Side-chain swaps in a nanobody against a sensor histidine kinase

The target was a sensor histidine kinase from Weissella cibaria, possibly a single domain of it.

Target sequence: MQNLHDSVTQDLIAIKLKLELLDRQFNVPPATQQSIAALLDFTQHSVDKARQQISDMKTDVAKTSYHSVDIISDIVERFVLEYQISINTAIDDVSLSHHLGVNLSSILNELLTNVVRHANSPSAVVLFKRSAYGYDLSVIDFGVGMTVTSPKDGHYGMQGVLDRVKGLNGRITINTDANEGTTVSISLPKGVFE

Starting nanobody, numbered sequentially along the chain: EVQLQESGGGLVQAGGSLRLSCAASGRTFSIGTMGWFRQAPGKEREFVAEIYWYRGRTYYADSVKGRFTISRDNAKNTVYLQMNSLKPEDTAVYYCAARDFGNFRYGYWGQGTQVTVSS

Every structure and binding outcome described here was predicted by computation, and none was measured.

Round 1 made two swaps in the nanobody's CDR3, Gly102Tyr and Phe104Lys, which were predicted to destabilize the complex severely. In the starting design, the backbone of Gly102 hydrogen-bonded to target Asp74, and Phe104 lay against a hydrophobic patch formed by target Tyr66, Ile71, Gly101 and Val102. The variant could not be placed reliably on the target. Burying a charged lysine in that patch was probably costly, and tyrosine may have crowded a spot where glycine let the loop come close.

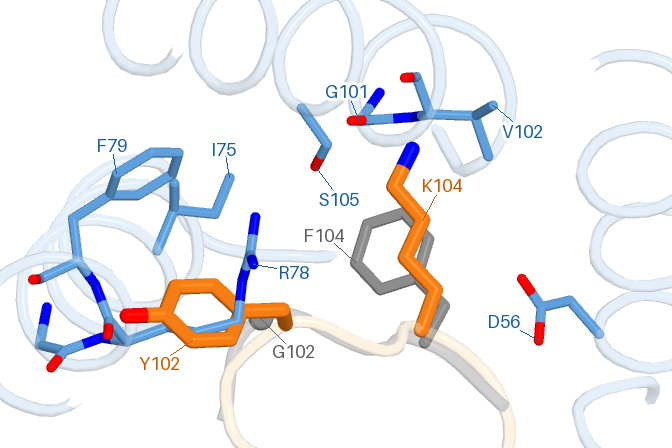
Phe104Lys and Gly102Tyr overlaid on the starting pose, with old side chains in gray, new ones in orange and target residues, including Arg78, Gly101 and Val102, in blue. The close-ups each come from a single predicted structure, whose polar contacts are dashed; a bond that most other predictions lack is treated as absent in the text.

Round 2 returned to the starting design with Tyr52Ser in CDR2 and Asn103Glu in CDR3. This pair was predicted to destabilize the complex. Tyr52 had rested on target Asp70, whereas Asn103 only grazed target Gln52. No dependable binding mode emerged, so the cause remained uncertain, but serine was probably too short to cover the surface that the ring had covered.

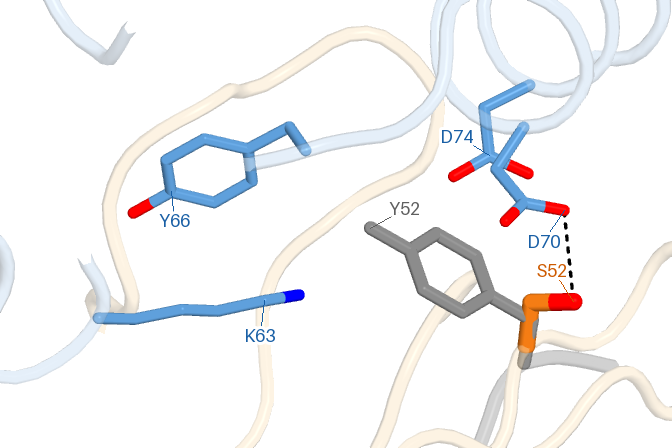
Tyr52Ser beside target Lys63, Tyr66, Asp70 and Asp74.

In round 3, Arg57Ile in CDR2 and Asp100Lys in CDR3 brought a large predicted loss of stability against the starting design. Arg57 had formed salt bridges with target Asp70 and Asp93, while Asp100 scarcely reached target Asp74. The variant found no convincing pose. Isoleucine cannot pair with a carboxylate, which made the lost bridges a plausible cause, although the lysine may have contributed.

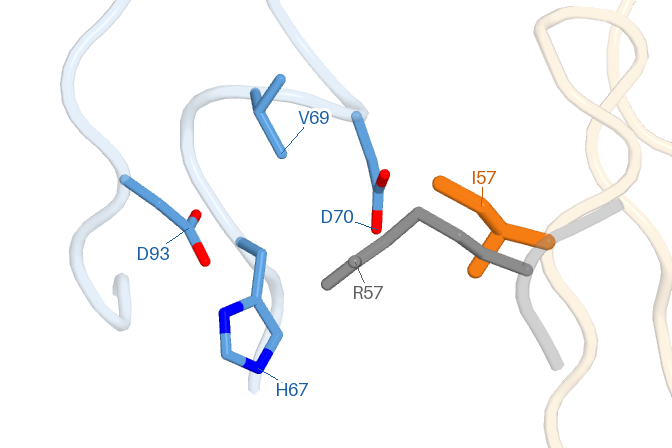
Arg57Ile near target His67, Val69, Asp70 and Asp93.

Round 4 combined Tyr54Arg in CDR2 with Phe104Leu in CDR3, and the pair was predicted to stabilize the complex greatly. Leu104 covered the same four target residues as the phenylalanine had. Tyr54 had leaned on target Ser73, whereas Arg54 only brushed target Glu77 and Leu81. The nanobody also shifted: its Tyr52 gained contact with target Asp74, its Arg55 met target Ser73 and formed a salt bridge with Asp70, and its framework Trp109 left target Thr59. The smaller leucine may have let CDR2 settle more closely, but neither swap was tested alone. This variant became the current lead.

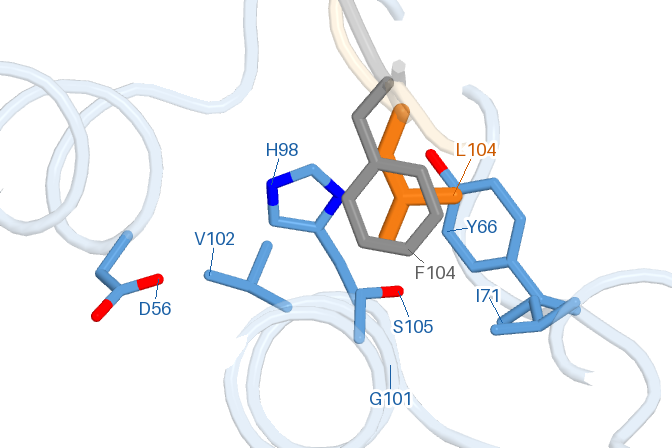
Phe104Leu among target Tyr66, Ile71, Gly101 and Val102.

Round 5 applied Arg54Tyr and Leu104Ile to the current lead, and the modelled complex became far less stable. The restored tyrosine made no lasting contact, and Ile104 touched the same target residues as leucine, so the contacts explained little. Isoleucine branches nearer the backbone and may have fitted the patch less comfortably, or the loss of a positive charge near target Glu77 may have mattered in this pose.

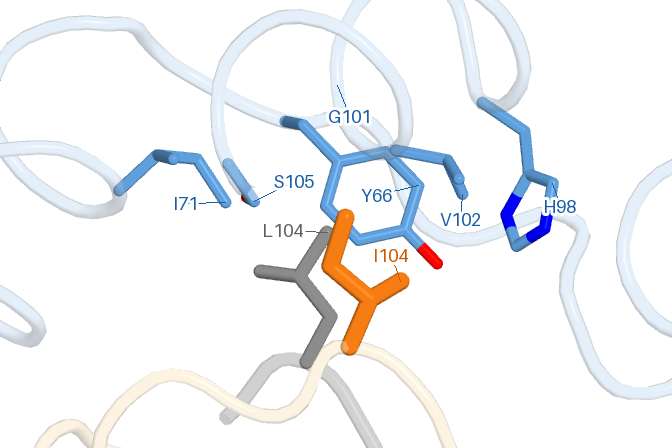
Leu104Ile with target Tyr66, Ile71, Gly101 and Val102.

Glu50Trp and Arg55Glu, both in CDR2, made up round 6 and were predicted to destabilize the complex sharply. Glu50 had formed a salt bridge with target Lys63, and Arg55 had paired with the target's acidic Asp70, Asp74 and Glu77. No trustworthy pose remained. One swap removed the lysine's partner and the other put a negative charge beside three more, so either could have done the damage.

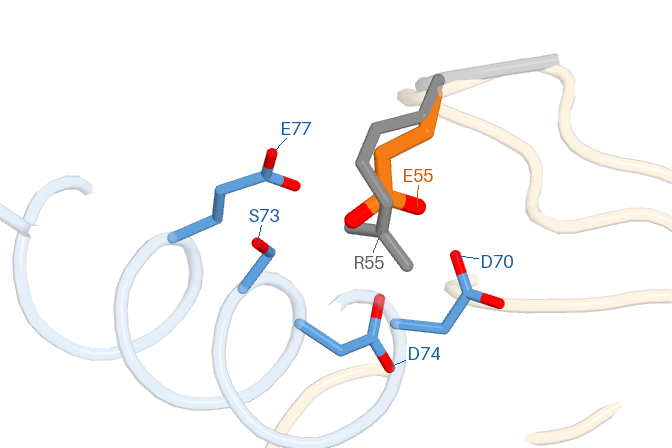
Arg55Glu superimposed on the current lead's pose, near target Asp70, Ser73, Asp74 and Glu77.

Round 7 tried Gly102Val and Leu104Phe, for which the prediction was a much less stable complex. In the current lead, Gly102 bonded through its backbone to target Asp74 and Leu104 occupied the hydrophobic patch, but the variant had no well-defined position. Phenylalanine had been compatible with a pose in the starting design, which cast suspicion on the valine. Its branched side chain may have obstructed the loop or denied it a backbone shape open to glycine.

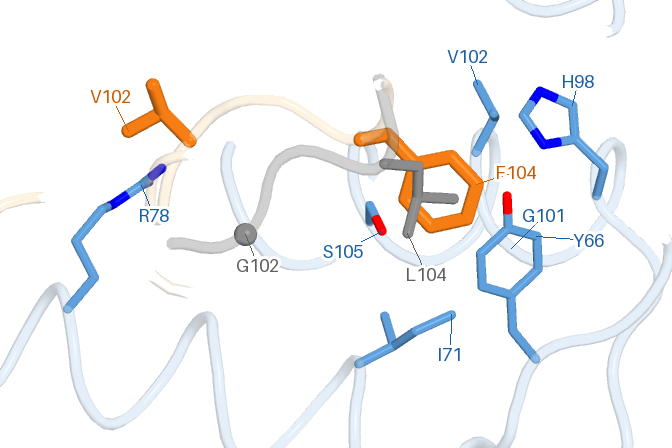
Leu104Phe and Gly102Val laid over the current lead's pose, with target Tyr66, Ile71, Arg78 and Val102.

Round 8 introduced Phe101Leu and Arg105His in CDR3, which together were predicted to stabilize the complex. Phe101 had lain against target Arg78 and Leu81. Leu101 instead nestled among target Asp74, Glu77 and Arg78, with a backbone hydrogen bond to that arginine. The nanobody's Arg105 had sat near the like charge of target Lys58, whereas the largely neutral His105 rested on target Gln2. A closer fit, relief of repulsion or both could have been responsible. Both swaps were carried into the current lead.

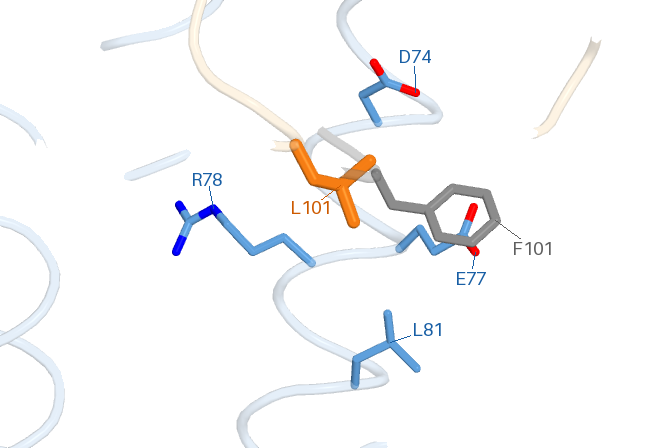
Phe101Leu alongside target Asp74, Glu77, Arg78 and Leu81.

In round 9, Glu50Asp and Leu101Trp were predicted to destabilize the complex. Asp50 kept the salt bridge to target Lys63. Trp101 reached target Leu81 and made a backbone hydrogen bond to Gln10, but gave up the contact with Asp74 and the bond to Arg78. Elsewhere, the nanobody's Arg54 lost a salt bridge to target Glu77, its Arg55 lost a hydrogen bond to the backbone of target Asp70, and its Arg99 drew near the like-charged target Lys63. The bulky ring or the shorter acid may have disturbed these neighbors.

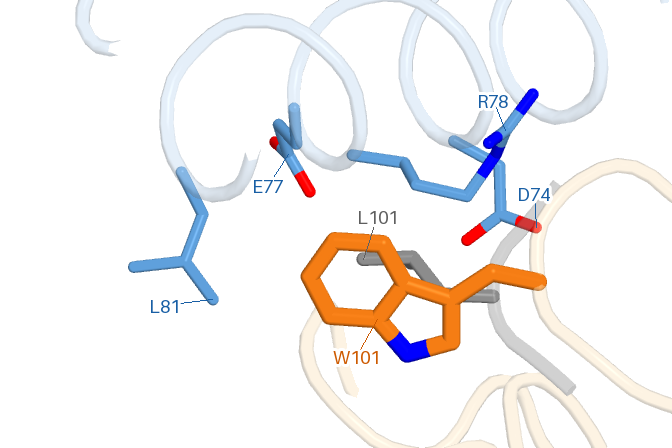
Leu101Trp next to target Asp74, Glu77, Arg78 and Leu81.

Round 10 changed CDR2 with Arg57Met and Tyr59Trp, and the predicted stability of the complex fell steeply. Met57 barely reached target Asp70, and the salt bridges to Asp70 and Asp93 were gone. In a shifted pose, Trp59 still touched target His67 and hydrogen-bonded to Asp70, but no longer packed against that aspartate. As in round 3, the result suggested that the charge of Arg57 mattered, without isolating it.

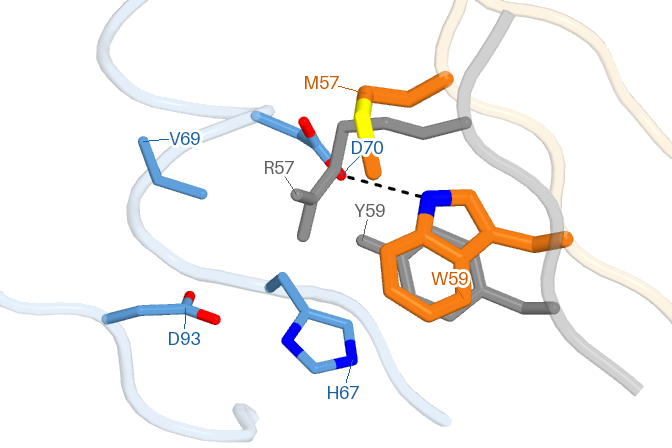
Tyr59Trp and Arg57Met with target His67, Val69, Asp70 and Asp93.

Round 11 replaced two adjacent CDR2 residues through Arg54Leu and Arg55Leu, a change predicted to stabilize the complex. Arg54 had formed a salt bridge with target Glu77, and Arg55 with target Asp70 and Asp74. After a shift in pose, Leu54 lay against target Ser73 and Glu77, while Leu55 and the unchanged Arg57 both met target Val69. Exposed salt bridges often yield little net energy because they compete with water, so nonpolar packing along this helix may have been worth more. The current lead took on both leucines.

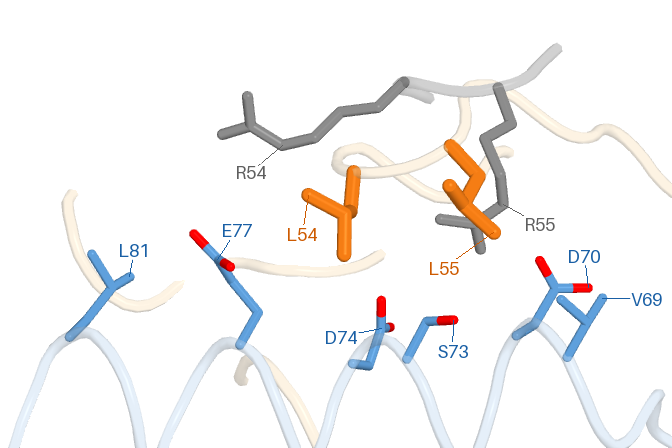
Arg55Leu and Arg54Leu near target Val69, Asp70, Ser73, Asp74 and Glu77.

Gly32Asp in CDR1 and Tyr52Asp in CDR2 followed in round 12 and were predicted to destabilize the complex heavily. Gly32 had just skimmed target Asp74, and Tyr52 had covered target Asp70 and Asp74. The variant could not be positioned with any certainty. Two new carboxylates facing an acidic surface were probably repelled, and the packing of the ring was lost too.

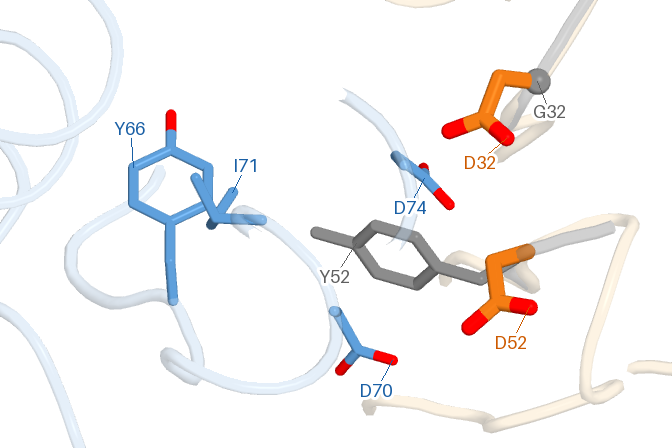
Tyr52Asp and Gly32Asp overlaid on the current lead's pose, with target Tyr66, Asp70, Ile71 and Asp74.

Round 13 paired Glu50Trp with Leu54Asn, and the computed complex was far less stable. In the current lead, Glu50 paired with target Lys63 and Leu54 rested on target Ser73 and Glu77, but the variant gave no reliable arrangement. Tryptophan at position 50 had now accompanied two large losses, hinting that the acid was important, although the smaller, polar asparagine may also have weakened the packing.

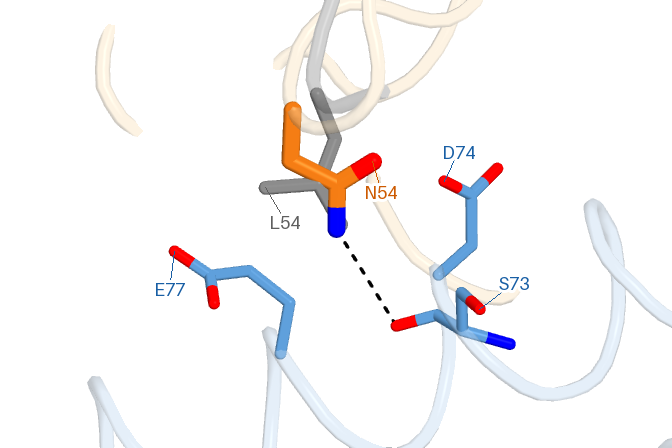
Leu54Asn beside target Ser73, Asp74 and Glu77.

Round 14 altered CDR1 with Arg27Trp and Thr33Met, which were predicted to destabilize the complex strongly. Neither residue at position 27 made a persistent contact. Met33 lost the threonine's faint touch on target Asp74, and the nanobody's Asp100 gained a hydrogen bond to target Gln10. These small changes did not account for so large an effect.

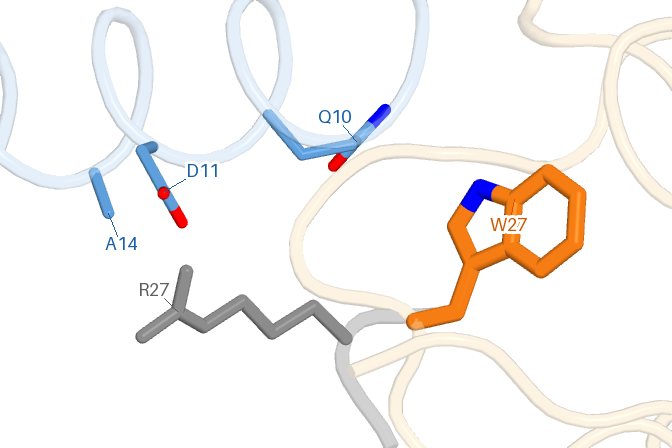
Arg27Trp shown with target Gln10, Asp11 and Ala14.

For round 15 the swaps were Leu101Met and Leu104Phe, and the prediction was a destabilized complex. Met101 kept the leucine's contacts and added target Leu81. Phe104 kept target Tyr66, Ile71 and Val102 and added Gly101 and Ser105. Touching more of the target therefore did not ensure a better outcome, and the compact leucines may simply have fitted with less strain.

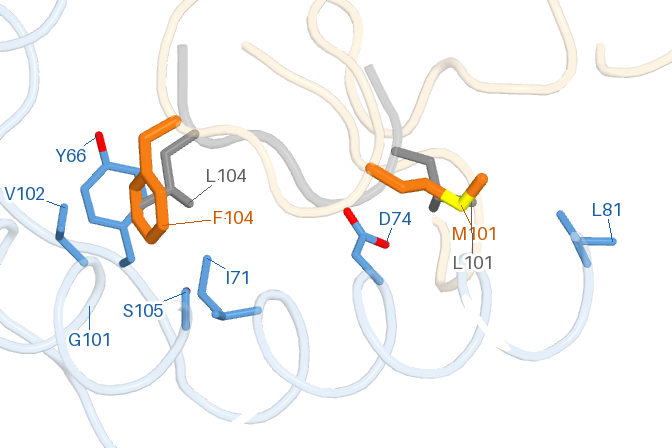
Leu104Phe and Leu101Met among target Tyr66, Ile71, Asp74, Leu81, Val102 and Ser105.

Round 16 placed Asp100Ser and Gly107Ser in CDR3, leaving the predicted stability of the complex essentially unchanged. Asp100 had no lasting partner, Gly107 only grazed target Asp6, and neither serine engaged the target steadily. Both positions apparently lay outside the working interface, and the swaps were not kept.

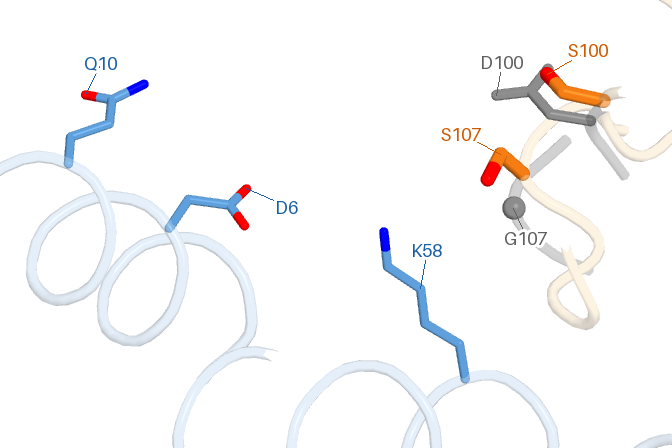
Gly107Ser and Asp100Ser with target Asp6, Gln10 and Lys58.

The best design overall was the lead from round 11, which differed from the start by Tyr54Leu, Arg55Leu, Phe101Leu, Phe104Leu and Arg105His. Its interface was modelled with confidence, and it was predicted to form a far more stable complex than the starting nanobody.

Final sequence: EVQLQESGGGLVQAGGSLRLSCAASGRTFSIGTMGWFRQAPGKEREFVAEIYWLLGRTYYADSVKGRFTISRDNAKNTVYLQMNSLKPEDTAVYYCAARDLGNLHYGYWGQGTQVTVSS

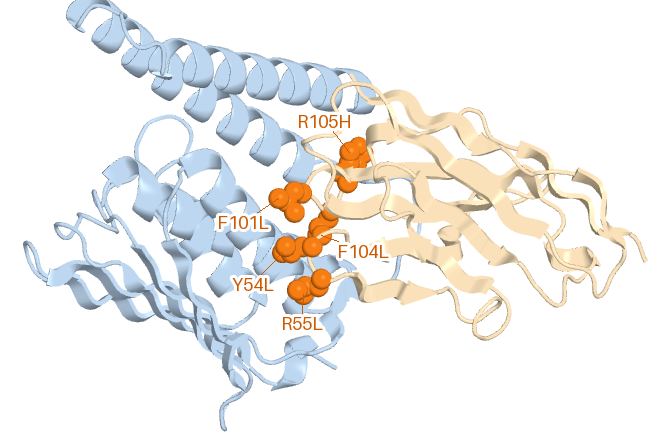
The whole final complex, with the target in pale blue, the nanobody in pale orange and the side chains that differ from the start as orange spheres.

Taken together, the predictions favored a binder that gripped the target helix from Val69 to Arg78 with CDR2 and CDR3. Because the swaps came in pairs, the preferences at single positions remained inferences. In CDR2, the favored residues were an acid at 50 for target Lys63, an arginine at 57 for target Asp70 and Asp93, tyrosines at 52 and 59 around target Asp70, and leucines at 54 and 55 along target Val69, Ser73 and Glu77. In CDR3, they were a leucine at 101 against target Asp74, Glu77 and Arg78, a glycine at 102 for a close backbone hydrogen bond, a leucine at 104 on target Tyr66, Ile71 and Val102, and a histidine in place of arginine at 105.

The predictions disfavored designs that added acids opposite the acidic helix, removed the charges at binder positions 50 or 57, or gave position 102 a side chain. They also went against variants with tryptophan or methionine at 101, lysine, isoleucine or phenylalanine at 104, or bulky nonpolar additions to CDR1. Overall, they favored a few well-placed salt bridges surrounded by medium-sized nonpolar side chains.